The binder covered a patch on a RidA family protein where small nonpolar side chains from neighbouring helices and loops lay among several acidic ones. All structures and binding outcomes described here came from computation, not from measurement.

Target sequence: MSAKPPLSPARVVGNLVFTSGQLARGADGAIVAGGIEAQAKQVMANLAEVLADNGCTPADVVKVTAWLTDASYGAAFNAAYREVFGEPYPARSTVVSGLLAPDALIEVEAIALKP

Starting minibinder: DEEDRSFVTVAGIIFDAFLRAARARGASEAEIAEARAAFDAFLKNARTVRDPKTGRPRRYTKKPPASLRELRRLARKFKNKGMEALLSRYERLR

Modelled complex:
Amino acid sequence: MSAKPPLSPARVVGNLVFTSGQLARGADGAIVAGGIEAQAKQVMANLAEVLADNGCTPADVVKVTAWLTDASYGAAFNAAYREVFGEPYPARSTVVSGLLAPDALIEVEAIALKP
Amino acid sequence: DEEDRSFVTVAGIIFDAFLRAARARGASEAEIAEARAAFDAFLKNARTVRDPKTGRPRRYTKKPPASLRELRRLARKFKNKGMEALLSRYERLR
């Protein structure tokens, strides 16, 4: 088993929950197959799960930051994003960037305000 | 309705995570079936219903439905924080 990375899945400060960046890792820990559509769906599910573990849902998120490895991935990201977020949408930054994990196309983090 | 769609999607994600965790903690197939039935009933009750006299949305009557109590019991039995958070969020929206 590989060494645990030096990060928490989330940190709680007062009412605020800060998640680590979520990658499209499935149950086996690998980046899921199927390109950006599959990875975006998995990232949103992983984000929702980390939030839930900390007493929040996506409805409690106030800020999202997303990194995509290619600008053409925006539409697929927005489609998956709409499946877990609704009005009022979080504030959001979305940028093109390389990612450290091999095969990863998308990384997303969130800040939530606990109810 | 966008709020209803995202709620249903998020609820499904959290419930799937709950089932995985419950199985890992030794939940029987009977308990899994019980949880599924309660979740399906919960989703039916969670959707917005409009008051025919005022037109305002409402989600529950005064008494919580049995499905919500059953899900909370199962979430506590299997120590699942995510499911408890979902149920608490839903109750606050009333």

Along the binder's first helix, Ser6, Val10, Ile13 and Ile14 covered the target's Val84, Pro58, Ala45, Ala48 and Ala52, while Arg5 and Arg20 formed salt bridges with target Glu83 and Glu49. From the fourth helix, Arg89 paired with target Asp60 and Arg92 rested on target Pro115. This was the first working design, the best so far against which a variant was judged.

The first variant, S6L with L86A and R89L, was predicted to bind worse. It could not be placed reliably on the target, so its new contacts were unknown, but leucine could not have kept the salt bridge from binder Arg89 to target Asp60.

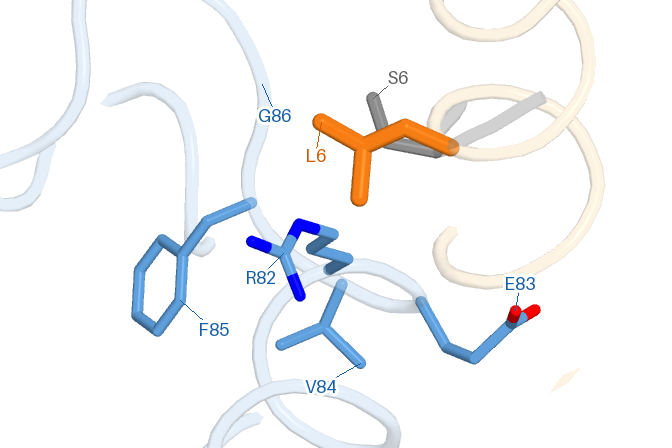
S6L overlaid on the earlier pose, with the old side chain gray, the new one orange and target residues, including Val84 and Phe85, blue. In every panel, a dashed line is a polar contact in that particular model; the text goes by what most predictions agree on, which may be fewer bonds.

Predicted affinity was also lower with E2A, V10I and R89F, and no dependable pose emerged. The replacements removed binder Glu2's hydrogen bond to target Tyr89 and the charge facing target Asp60, and added bulk beside target Pro58. Any of these might have mattered.

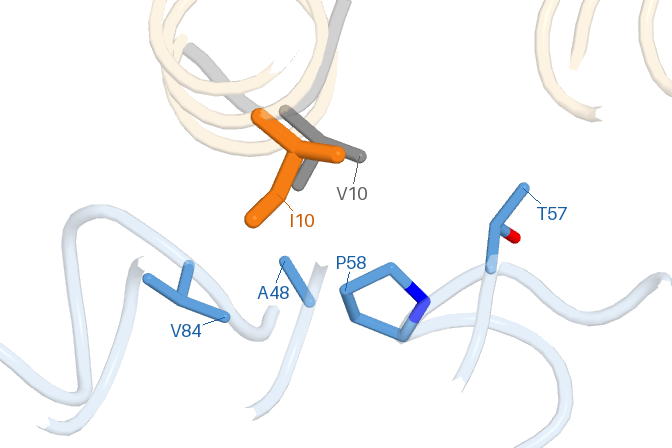
V10I beside target Pro58 and Val84.

With R5K, V10L and R92H, the modelled interaction got weaker. The original residues had met target Glu83, Pro58, Val84 and Pro115. Although lysine preserved a positive charge and leucine a nonpolar side chain, the binder's position became uncertain.

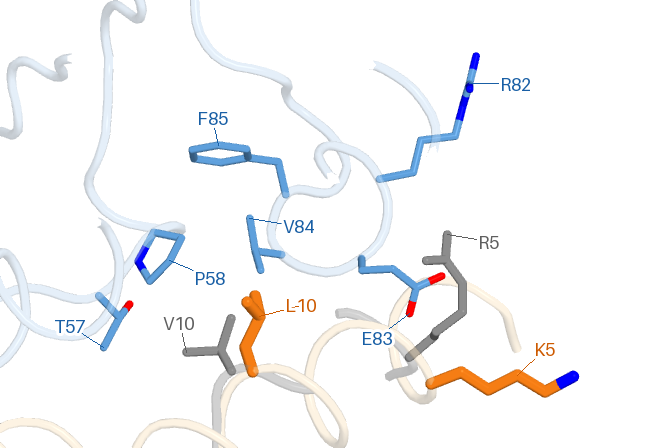
V10L and R5K overlaid on the earlier pose, near target Pro58, Glu83 and Val84.

Combining E3D, R5L and I14N reduced predicted binding and left the pose unresolved. Binder Arg5 had offered a charge to target Glu83, and binder Ile14 a nonpolar surface to target Ala52. Both replacements plausibly suited those partners less well.

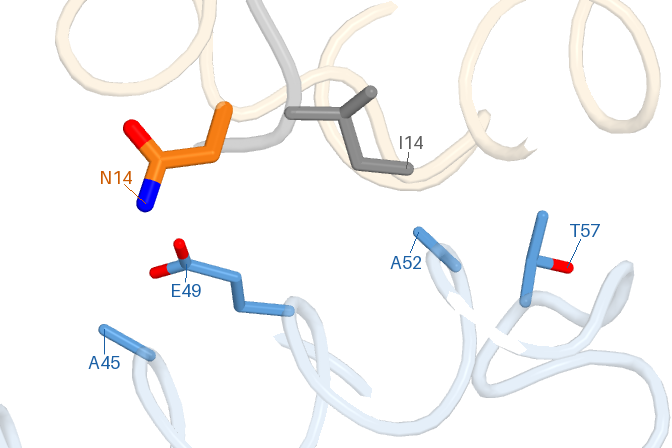
I14N overlaid on the earlier pose, near target Ala52 and Thr57.

G82P alone lowered predicted affinity. Binder Gly82, in the fourth helix, had only grazed target Ala52 and Asp53. Proline adds a rigid ring and removes the backbone amide hydrogen, which may have disturbed that approach, though there was no reliable complex to show it.

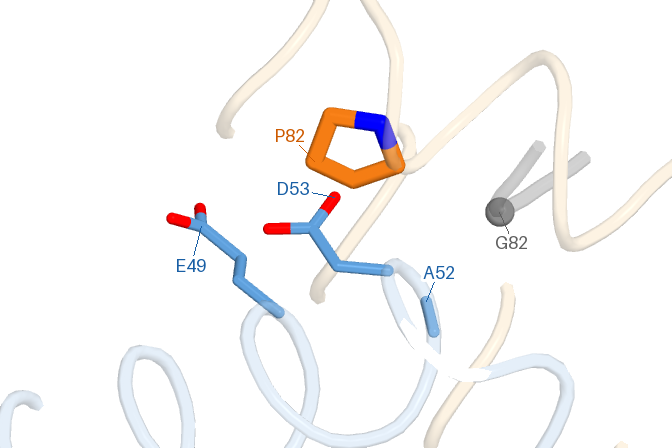
G82P near target Ala52 and Asp53.

A variant carrying V10M, K81P, R89N and R92W was predicted to bind worse and had no settled placement. It lengthened the side chain facing target Pro58, put proline in the binder's fourth helix and removed the charge paired with target Asp60, so no single cause stood out.

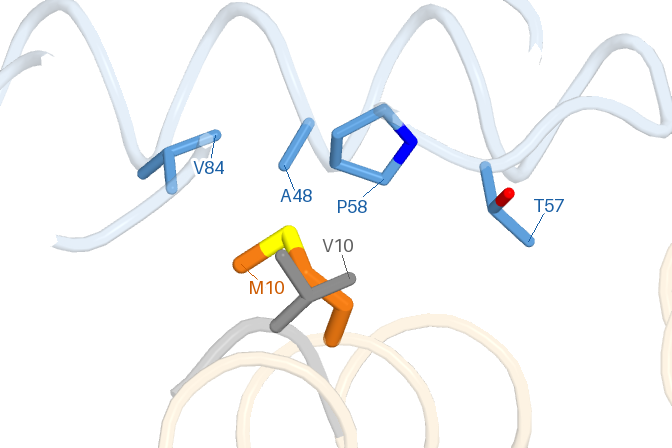
V10M among target Ala48, Pro58 and Val84.

E3K, R5E and V10T together weakened the modelled interaction. The new geometry was uncertain, but glutamate in place of binder Arg5 could have repelled target Glu83, and threonine brought a hydroxyl to a nonpolar contact with target Pro58 and Val84.

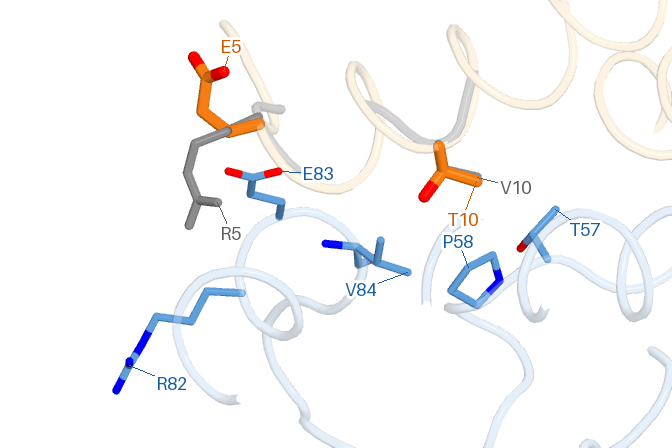
V10T and R5E near target Pro58, Glu83 and Val84.

Predicted binding was reduced by the single replacement A17N. Binder Ala17 had lain against target Glu49, whereas the variant had no trustworthy pose. Asparagine is less comfortable in a helix than alanine, and perhaps gained no contact to compensate.

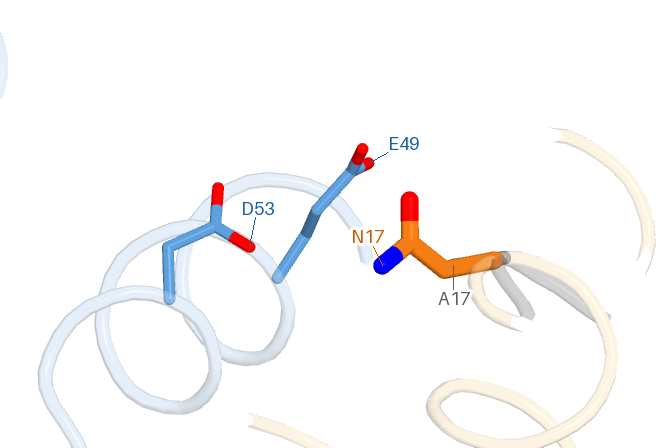
A17N beside target Glu49 and Asp53.

S6F also gave lower predicted affinity, so the starting sequence remained the working design. Binder Ser6 had sat against target Val84, and the variant could not be positioned with confidence. A phenyl ring may have been too bulky for so close an approach.

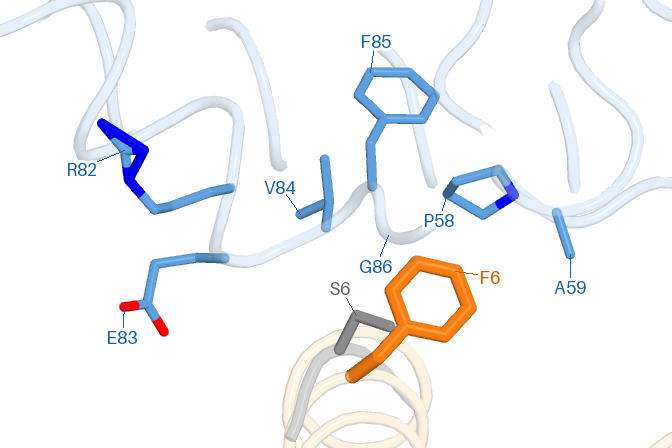
S6F near target Val84, Phe85 and Gly86.

With E2D, E3Y, A17H and L68F, the modelled interaction got stronger, and all four entered the working design. Binder His17 kept alanine's contact with target Glu49 and also reached target Asp53, lying against it and forming a hydrogen bond. Unlike Glu2, binder Asp2 made no lasting contact, giving up a hydrogen bond to target Tyr89 but escaping the like charge of target Glu87. Binder Tyr3 only brushed that glutamate, and Phe68 had no steady partner. Binder Ile14 shifted from target Ala52 to Thr57. The histidine offered a plausible explanation, but its share was not isolated.

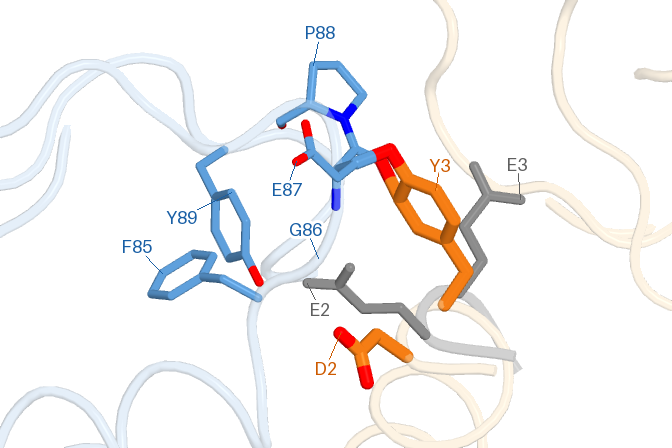
E2D and E3Y near target Gly86, Glu87 and Tyr89.

H17Y made predicted affinity far lower and left no credible pose. Tyrosine can also form hydrogen bonds, but it is longer, and probably could not reproduce the histidine ring's fit against target Glu49 and Asp53.

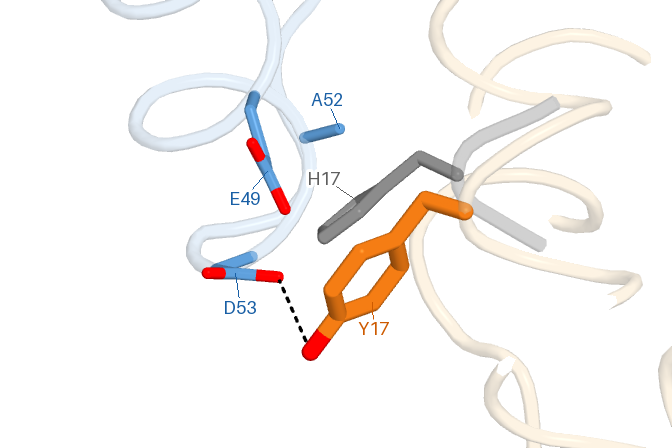
H17Y beside target Glu49, Ala52 and Asp53.

The variant with S6Y, R50E and R89F was predicted to bind worse. Binder Tyr6 kept serine's contacts with target Val84 and Phe85 and added Gly86, while binder position 50 had no steady partner. Binder Phe89 still touched target Ala59 but lost arginine's hydrogen bond to that residue's backbone and its salt bridge with target Asp60. Binder Arg92 took over the salt bridge, apparently without making up the difference.

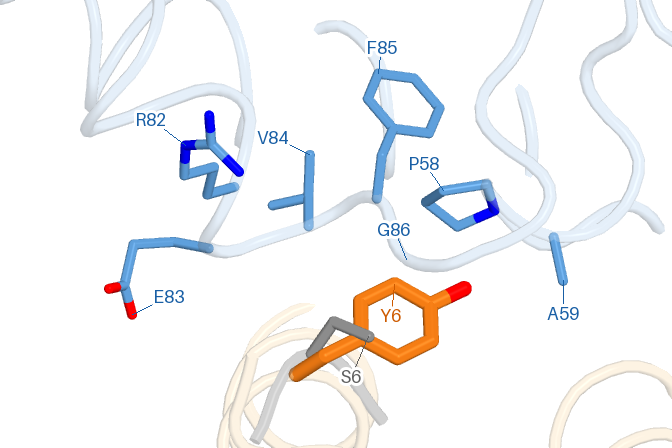
S6Y near target Val84, Phe85 and Gly86.

V10A improved predicted binding and was carried forward. Binder Ala10 still met target Pro58 but no longer reached Val84. Elsewhere, binder Ser6 gained a hydrogen bond to the backbone of target Gly86, binder Ile14 regained target Ala52, and binder Leu86 settled against target Thr57. The smaller side chain probably let both helices seat more closely, which would also fit the poorer predictions for variants containing isoleucine, leucine, methionine or threonine here.

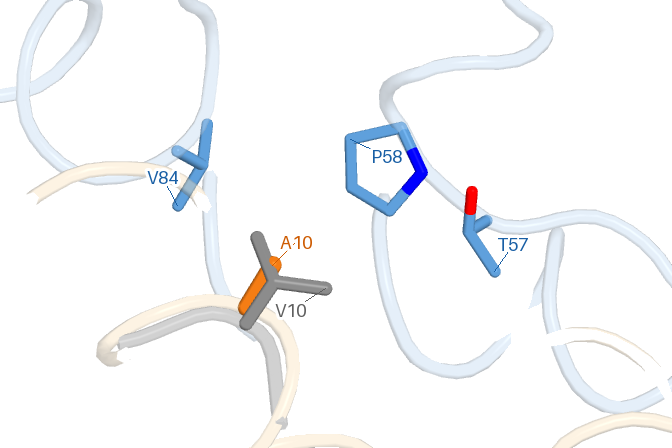
V10A beside target Thr57, Pro58 and Val84.

Predicted affinity was higher with A41V, P64L and R76K, which all joined the working design. They lay in the binder's second helix, a loop and the third helix, respectively, and none touched the target consistently before or after. The contacts did not explain the gain.

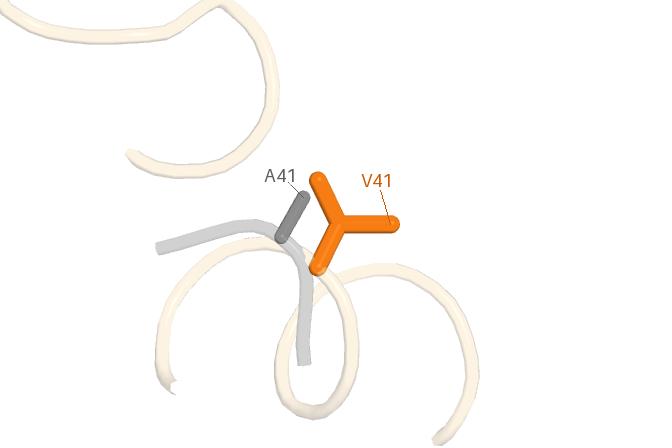
A41V, with no target residue near enough to draw.

D4S, H17K, A85V and R89K made the modelled interaction much weaker, with no clear binding position. Despite their charge, the lysines may not have reproduced the hydrogen bonds from binder His17 to target Asp53 and from binder Arg89 to target Thr57. Valine also added bulk where binder Ala85 had fitted against target Gly55 and Cys56.

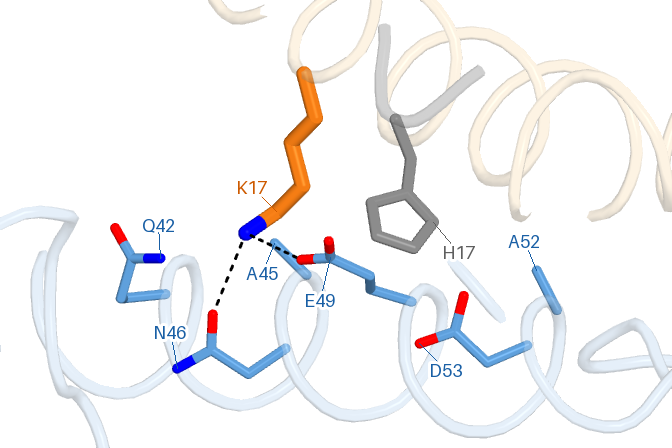
H17K near target Glu49, Ala52 and Asp53.

On its own, R92E sharply reduced predicted binding. Binder Arg92 had rested on target Pro115, which glutamate scarcely reached, and binder Arg89 lost its hydrogen bond to target Thr57. A negative charge was probably also unwelcome near this acidic surface.

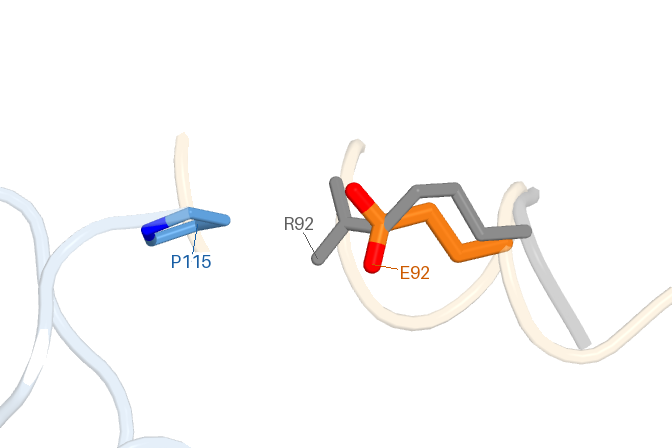
R92E beside target Pro115.

A variant combining R5Y, S6T, R50K and P57E was predicted to bind far worse, and its pose was uncertain. Of the four binder residues, only Ser6 had been closely engaged, touching target Val84 and Phe85 and hydrogen bonding to Gly86. Threonine's extra methyl might have crowded that spot, although it was not tested alone.

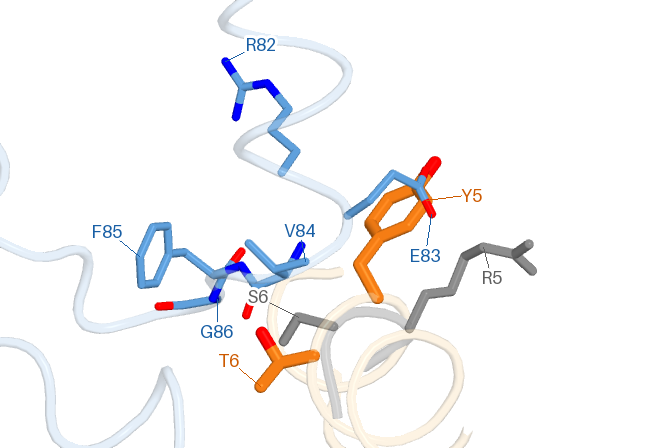
S6T and R5Y overlaid on the earlier pose, near target Glu83, Val84 and Gly86.

I13E, L86A and R89L gave much lower predicted affinity and no reliable complex. Glutamate put a charge where binder Ile13 had covered target Ala45 and Ala48, alanine shortened the side chain against target Thr57, and leucine could not supply arginine's polar bonds to target Thr57 and Asp60. Each could have contributed.

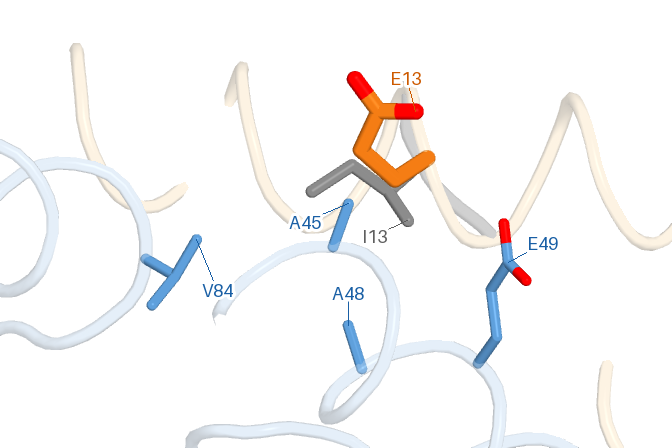
I13E overlaid on the earlier pose, near target Ala45, Ala48 and Glu49.

The best design overall carried E2D, E3Y, V10A, A17H, A41V, P64L, L68F and R76K. It was predicted to bind far better than the start, and its interface was modelled with confidence.

Final sequence: DDYDRSFVTAAGIIFDHFLRAARARGASEAEIAEARAAFDVFLKNARTVRDPKTGRPRRYTKKLPASFRELRRLAKKFKNKGMEALLSRYERLR

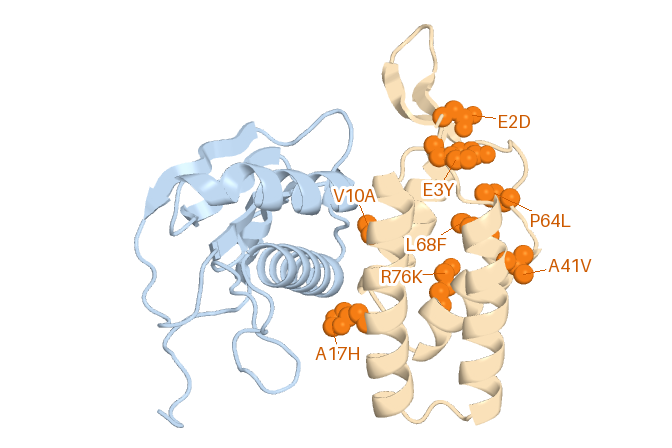
The whole final complex, with the target pale blue, the binder pale orange and side chains that differ from the start as orange spheres.

On the binder's first helix, the predictions favored small residues facing target Pro58 and the stretch from Val84 to Gly86: alanine at position 10 and a hydrogen-bonding serine at position 6. Nonpolar Ile13 and Ile14 covered the target's alanines. Polar side chains met the target's acids, with binder Thr9 bonding to Glu83, His17 to Asp53 and Arg20 to Glu49.

On the fourth helix, the favored design kept compact Gly82 and Ala85 against target Ala52, Gly55 and Cys56, nonpolar Leu86 on target Thr57, and arginines at 89 and 92 for target Asp60 and Pro115. Single replacements in the binder argued against phenylalanine at 6, asparagine or tyrosine at 17, proline at 82 and glutamate at 92. Less directly, because the evidence came from combined replacements, the predictions also disfavored added bulk at 10, charged or polar residues at 13 and 14, and giving up Arg89.